The target is the acyl carrier protein of Clostridium perfringens.

Target sequence: MFDKLKEIIADKLSVNEDEITMESTFIDDLGADSLDIVELIMALEEELEMEIPDEDAEGFKTVGDVVEYITEHTEK

Starting minibinder sequence: SLSPRMRRTVRRAARIAKRVAAEEGEEEVVEIVENGSDEVVYAFLLAYSRRAASRPGRYRLGWRALYEALSQ

Here is the predicted structure of the unmutated complex.
């Protein structure tokens, strides 16, 4: 799942997958603006067939935050 | 007329607004952003997103981000 997440992030933020780590911040490290964050969340919702409430998305500062969220909500 | 940077921003905002508005059942908004020129969509979304960001809803933060981007 982390590899899929890196693909989505690289596509939406126009960065290399190699640059992406669990500690990467979307804004400071990956150069995302507010619209990039919204587009990324919408792409995640579509790809993973889930809804991500605003309250949960507000906590997404790093790639690791998103990985942890997805893991919690897609565990079987 | 709109700068090239702002035209790109308007097109991004329109794509986001179309998806959000469709999910909110706002068919009129969808039609405007699908069919309007960049200038019409800019003016419409600048006003609409300001109001949409101030009301409760699942997409309030998305509308706020659109307003901030268009009000640059």
């Amino acid at each position: 799942m982390f590899d899929k997440l890196k693909e989505i992030i690289a596509d939406k933020l126009s960065v290399n997958e190699d640059e992406i780590t669990m500690e990467s911040t979307f804004i400071d490290d990956l150069g995302a603006d507010s619209l990039d964050i919204v587009e990324l969340i919408m792409a995640l919702e579509e790809e993973l067939e889930m809804e991500i409430p605003d309250e949960d998305a507000e906590g997404f500062k790093t790639v690791g935050d998103v990985v942890e969220y997805i893991t919690e909500h897609t565990e079987k | 007329s709109l700068s090239p940077r702002m035209r790109r921003t308007v097109r991004r905002a329109a794509r986001i607004a179309k998806r959000v508005a469709a999910e909110e059942g706002e068919e009129e908004v969808v039609e405007i952003v699908e069919n309007g020129s960049d200038e019409v969509v800019y003016a419409f979304l600048l006003a609409y997103s300001r109001r949409a960001a101030s009301r409760p809803g699942r997409y309030r933060l998305g509308w706020r981000a659109l307003y901030e981007a268009l009000s640059q």

All structures and effects on binding described here are computed predictions, not measurements.

Round 1 mutates the binder from S to R at position 54, P to K at position 56 and R to E at position 60, and predicted engagement of the target is essentially unchanged. Positions 54 and 56 make no lasting contact before or after. Binder R60 has a backbone hydrogen bond to target D54, whereas E60 puts a negative charge beside that aspartate. This looks unfavorable, yet the set carries no clear cost. The starting design remains the template, the best design so far on which the next round builds.

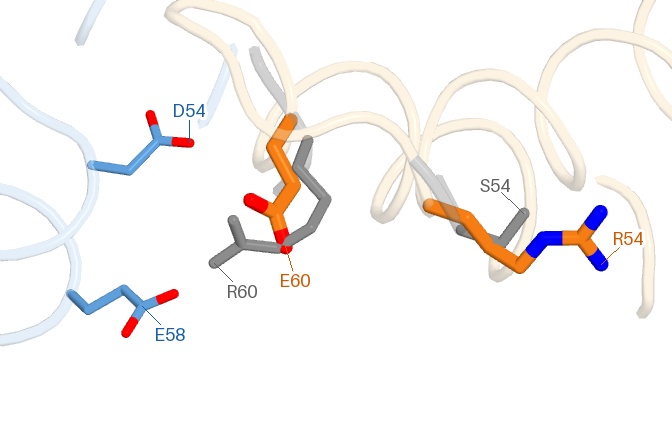
R to E at position 60 and S to R at position 54, with old side chains in gray, new ones in orange, and target D54 and E58 in blue. Dashes in these pictures mark polar contacts in a single prediction; only those that persist from model to model count as bonds in the text.

With G to A at position 62 in round 2, the binder is expected to bind more tightly. Both residues only graze target V38, so the contacts do not explain the gain. Position 62 lies in helix 4, and alanine may steady that helix better than flexible glycine does. A62 enters the template.

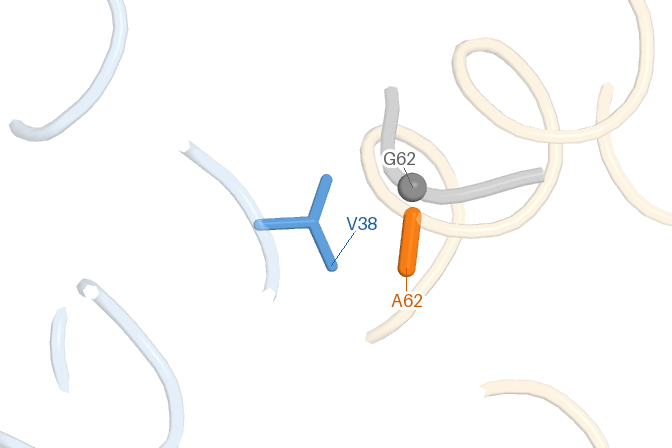
G to A at position 62, beside target V38.

Round 3 brings M to K at position 6 and E to D at position 24, and the complex is likely about as tight as the template's. Neither of these helix 1 positions engages the target with either residue, which probably explains the indifference. The template stays.

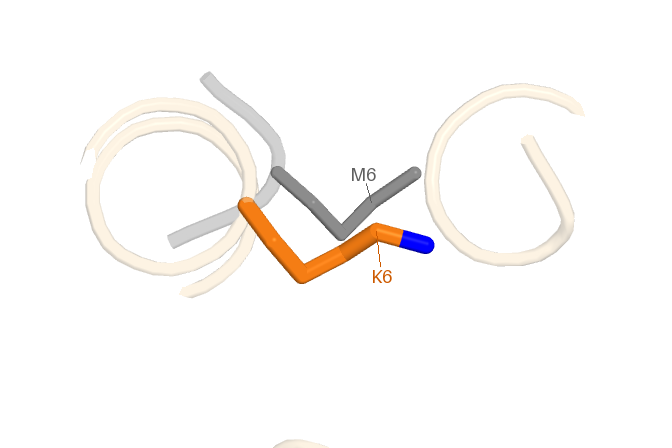
M to K at position 6, with no target residue near enough to show.

In round 4, A to Y at position 13 and R to K at position 19 give a large loss of predicted affinity. In the template, binder R19 reaches from helix 1 to lie against target M42, hydrogen bond to its backbone and form a salt bridge with target E46. Binder A13 has no stable contact. The variant cannot be placed reliably on the target. Lysine may fail to reproduce arginine's reach and hydrogen bonding, or tyrosine may be too bulky. Both are dropped.

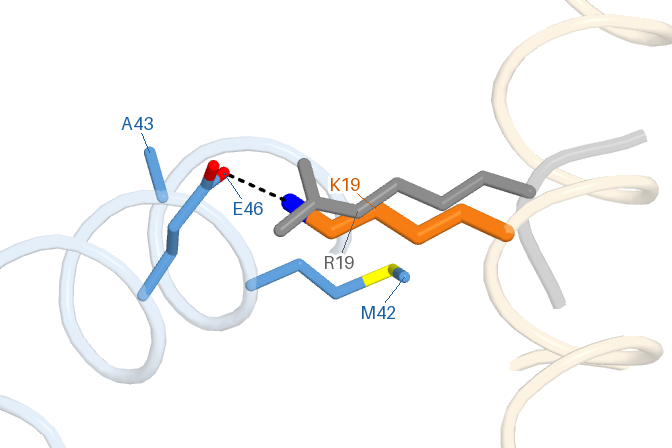
R to K at position 19, with target M42, A43 and E46.

Round 5 evaluates R to K at position 15, R to V at position 58 and L to K at position 61, and the result is a looser predicted binder. In the template, binder R15 pairs with target E39, loop residue R58 pairs with target E45 and E51, and binder L61 rests on target D54 with a backbone hydrogen bond. The variant's binding position is uncertain, and any of these substitutions could be responsible. None is kept.

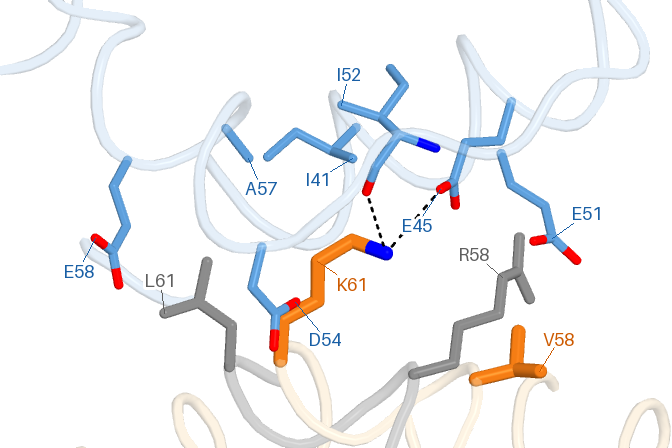
L to K at position 61 and R to V at position 58, with target residues including E45, E51 and D54.

Round 6 makes Y to R at position 59 and R to E at position 60, and modelled engagement strengthens. Binder Y59 has no settled partner, but R59 forms a salt bridge from the loop to target E45. Meanwhile, position 60 gives up the salt bridge it makes to target D54 in this template and only brushes that residue. The new pairing with an acidic surface plausibly outweighs the lost one, though neither mutation is tested alone. Both join the template.

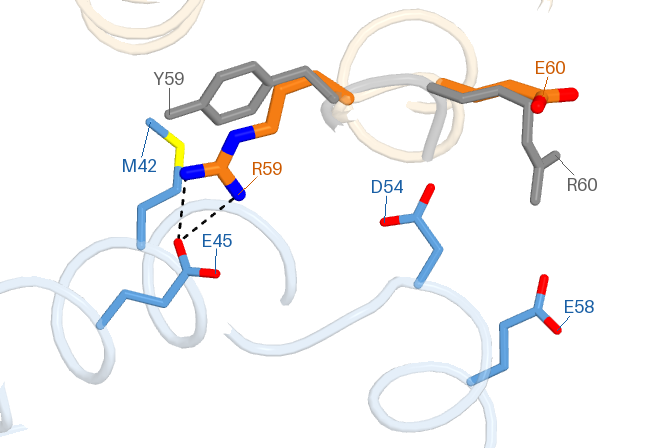
Y to R at position 59 and R to E at position 60, with target M42, E45, D54 and E58.

With V to E at position 29, A to I at position 62 and W to Y at position 63, the round 7 binder is expected to bind about as tightly as the template. Positions 29 and 63 stay out of contact. Binder I62 covers target M42 as well as the V38 that alanine reaches. Elsewhere, binder I16, R59 and L61 gain contacts, while L66 leaves target L35. The added packing brings no net benefit in this combination, and the template is unchanged.

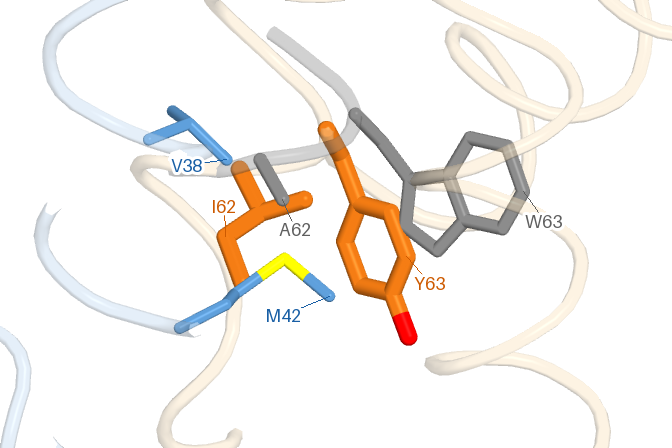
A to I at position 62 and W to Y at position 63, with target V38 and M42.

Round 8 changes only R to L at position 58, and the complex is likely far looser. Binder R58 forms salt bridges with target E45 and E51 and also lies along E51. With leucine, no dependable binding arrangement emerges. A hydrophobic side chain cannot pair with carboxylates, which suggests that arginine's charged end anchors this loop. The template keeps R58.

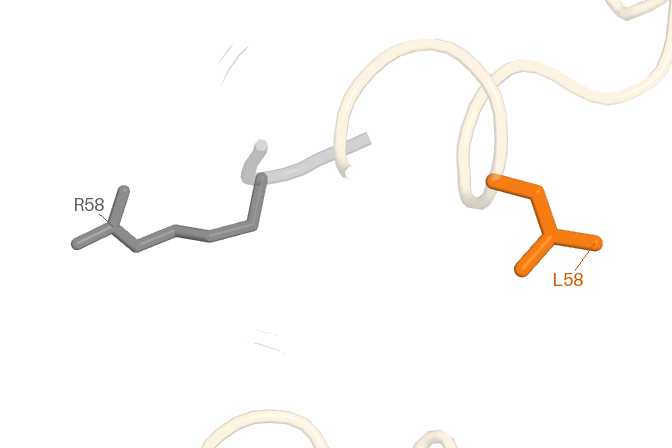
R to L at position 58, with the old binder superimposed on the new pose and no target residue close enough to draw.

In round 9, R to E at position 50 leaves predicted affinity about level. This helix 3 site holds no target contact with either charge. There are shifts elsewhere, including the loss of binder R58's bridge to target E45, but charge reversal away from the interface appears tolerable. The mutation is not carried forward.

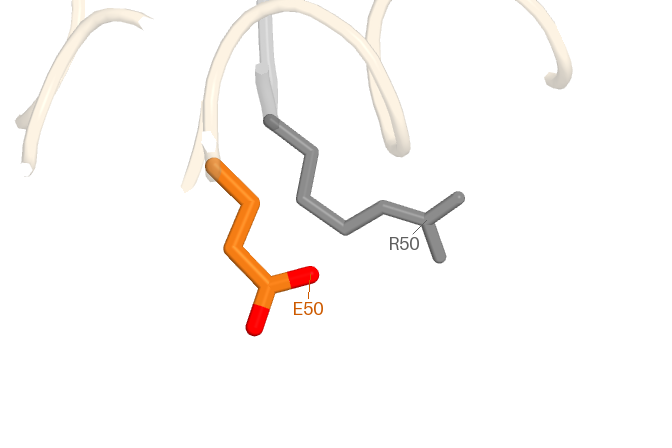
R to E at position 50, with no target residue within drawing distance.

Round 10 tests K to R at position 18 and R to Y at position 59, and the resulting binder is predicted to be looser. Position 18 remains off the interface. Tyrosine at 59 forfeits the salt bridge to target E45 and merely skims target D54, while binder R19 loses its hydrogen bond to the target M42 backbone. This supports R59 as the useful mutation of round 6, and the template stands.

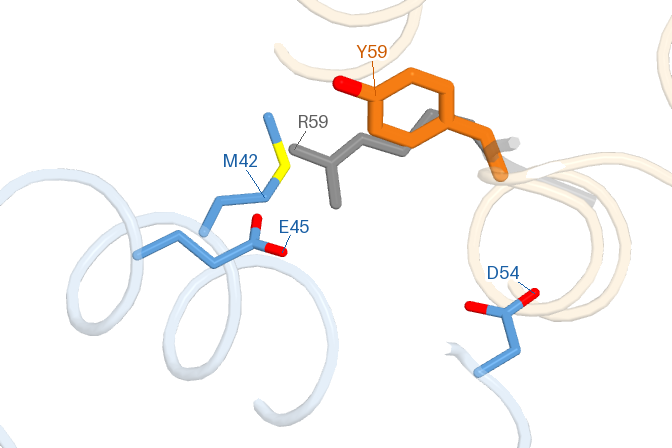
R to Y at position 59, with target M42, E45 and D54.

Round 11 combines R to Y at position 59, E to R at position 60 and L to W at position 61, and computed engagement weakens. Binder W61 keeps leucine's contacts with target D54 and trades target E58 for V38, I41 and M42. Position 60 still hardly meets target D54, but positions 58 and 59 both lose their salt bridges to target E45. The broader hydrophobic contact apparently does not compensate, and the variant is set aside.

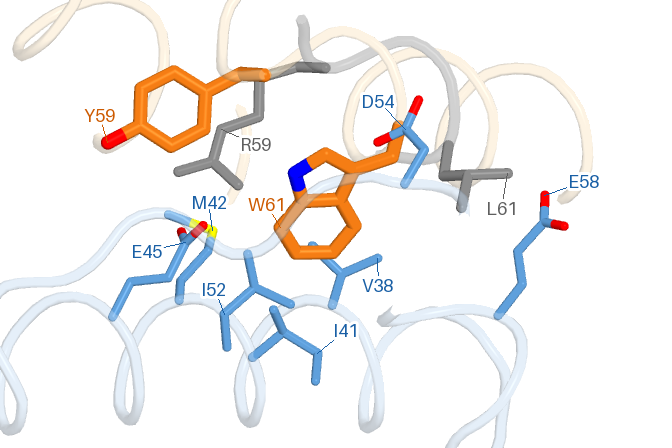
L to W at position 61 and R to Y at position 59, with target residues including V38, I41, M42, E45 and D54.

With A to V at position 13 in round 12, the binder is expected to hold on about as well as before. Valine makes a glancing contact with target L35 that alanine lacks, while binder L66 loses that same leucine and binder I16 loses target V38. This looks like a redistribution of contacts, and the template retains A13.

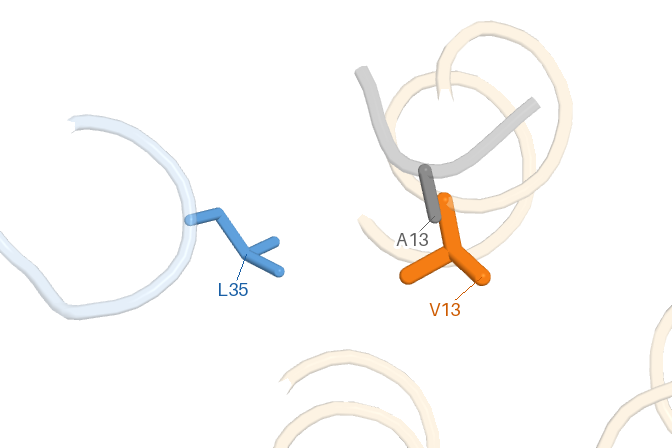
A to V at position 13, beside target L35.

Round 13 introduces R to W at position 59, A to L at position 62 and A to F at position 69, and the complex is likely much looser. In the template these positions meet target E45, V38 and L35, respectively. The variant has no trustworthy placement. Removing the loop's charge at 59 and crowding the helix 4 face are both plausible causes, and all the mutations are discarded.

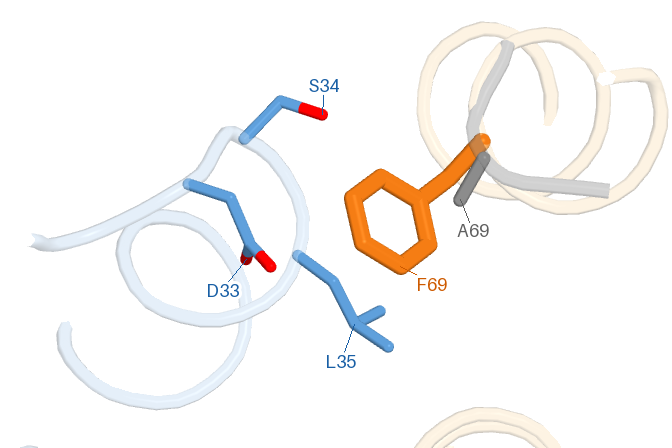
A to F at position 69, with target D33, S34 and L35.

In round 14, A to K at position 52, A to I at position 62 and A to I at position 65 yield a gain in predicted affinity. Binder position 52, in helix 3, stays clear of the target. Binder I62 extends from target V38 to M42, and binder I65 from target S34 to V38, so the branched side chains share a hydrophobic patch. Binder R58 also gains a salt bridge to target D54 and a hydrogen bond to the target I52 backbone, although binder L66 leaves target L35. Since the round 7 set containing I62 is neutral, I65 or the isoleucine pair may be what matters, but K52 cannot be excluded. This variant becomes the template.

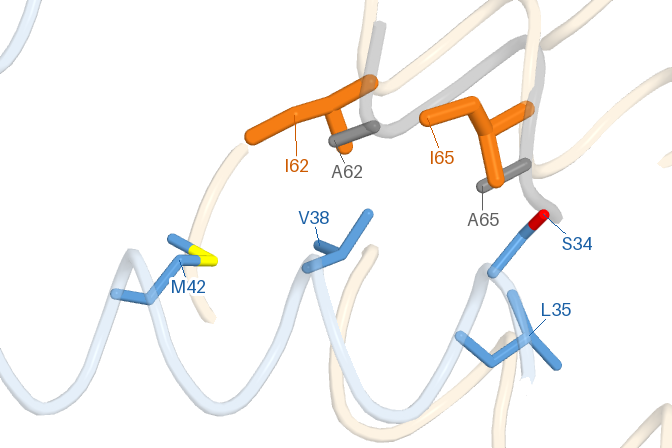
A to I at positions 65 and 62, with target S34, L35, V38 and M42.

Round 15 makes R to E at position 58, and predicted engagement falls sharply. The salt bridges to target E45, E51 and D54 vanish along with the hydrogen bond to target I52, leaving only a faint touch on D54. Binder R19 also loses target E46. Glutamate is presumably repelled by this acidic cluster, but neutral leucine fares badly too, so the common cause seems to be the missing arginine interactions. R58 stays.

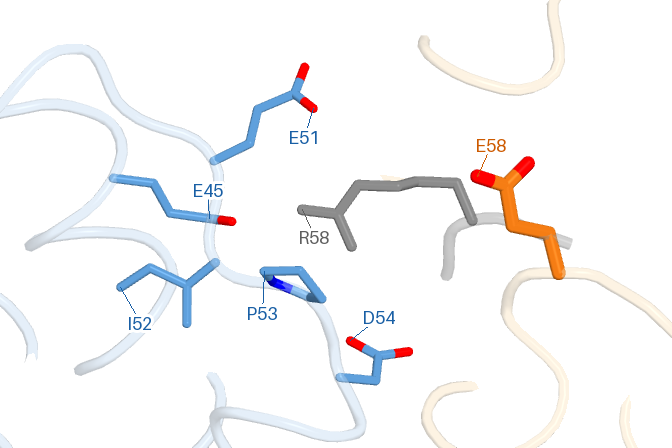
R to E at position 58, with target E45, E51, I52, P53 and D54.

With A to V at position 13, R to H at position 59 and I to A at position 62, the round 16 binder is expected to bind far less tightly. Binder V13 now sits against target L35. However, histidine, shorter than arginine and mostly uncharged, loses the bridge to target E45, and binder A62 leaves target M42 and scarcely reaches V38. Binder R58 also lets go of target I52 and D54. As V13 alone is neutral on the earlier template, positions 59 and 62 are the likelier causes. Nothing is kept.

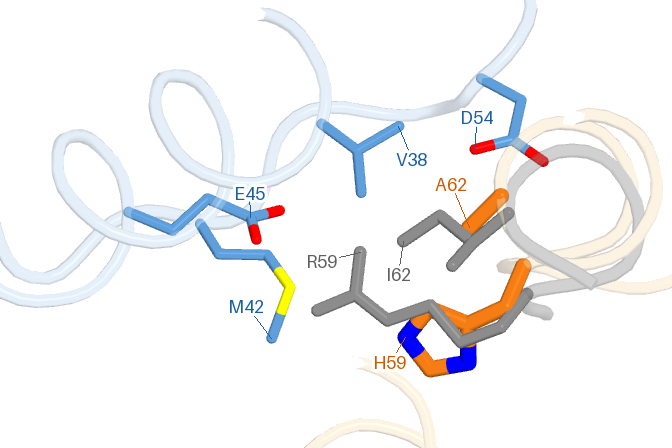
I to A at position 62 and R to H at position 59, with target V38, M42, E45 and D54.

Round 17 brings V to E at position 29, L to W at position 61 and I to A at position 62, and the complex is likely far looser than the template's. Position 29, in helix 2, still has no partner. Binder W61 spreads over target I37, V38, I41 and D54, but A62 again surrenders the isoleucine's packing, and binder R58 again loses target I52 and D54. The repetition suggests that I62 helps seat the loop, though tryptophan may carry its own cost. The template is retained.

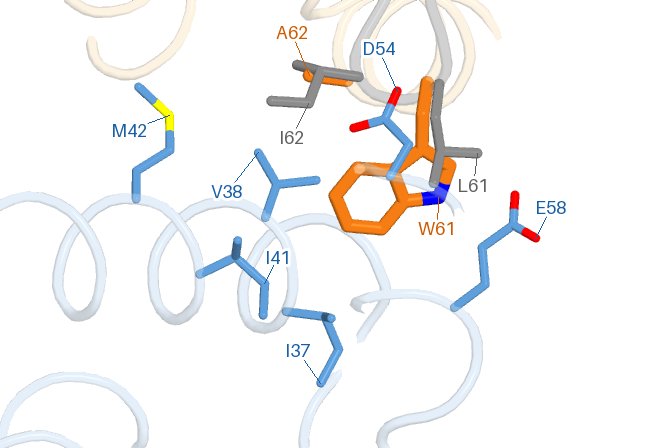
L to W at position 61 and I to A at position 62, with target I37, V38, I41, M42, D54 and E58.

The best design overall is that of round 14, which differs from the start by carrying K52, R59, E60, I62 and I65. It is predicted to bind far better than the starting design, with moderate confidence in the modelled interface.

Final sequence: SLSPRMRRTVRRAARIAKRVAAEEGEEEVVEIVENGSDEVVYAFLLAYSRRKASRPGRRELIWRILYEALSQ

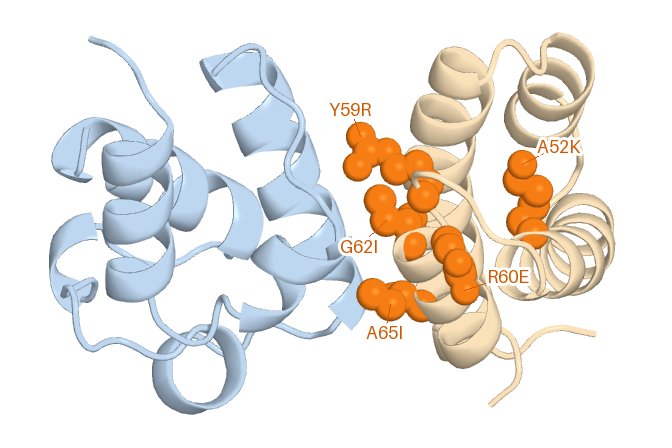
The whole final complex, with the target in pale blue, the binder in pale orange and side chains that differ from the start as orange spheres.

The predictions favor a binder that covers the target's hydrophobic L35, V38 and M42 with aliphatic side chains and meets the surrounding acids with arginines. On helix 1, I16 and V20 supply packing, while R12 pairs with target D33 and D36, R15 with target E39, and R19 with target E46. In the loop, R58 is the best-supported requirement, engaging target E45, E51 and D54, and R59 reinforces the hold on E45. On helix 4, the favored combination is L61, I62, I65 and a small A69.

The predictions argue against leucine or glutamate at binder position 58. With less certainty, because the mutations come in groups, they also disfavor replacing the other interface arginines, shrinking I62, or placing large aromatics at positions 13, 61 or 69. Variants that change only residues away from the interface offer little predicted benefit.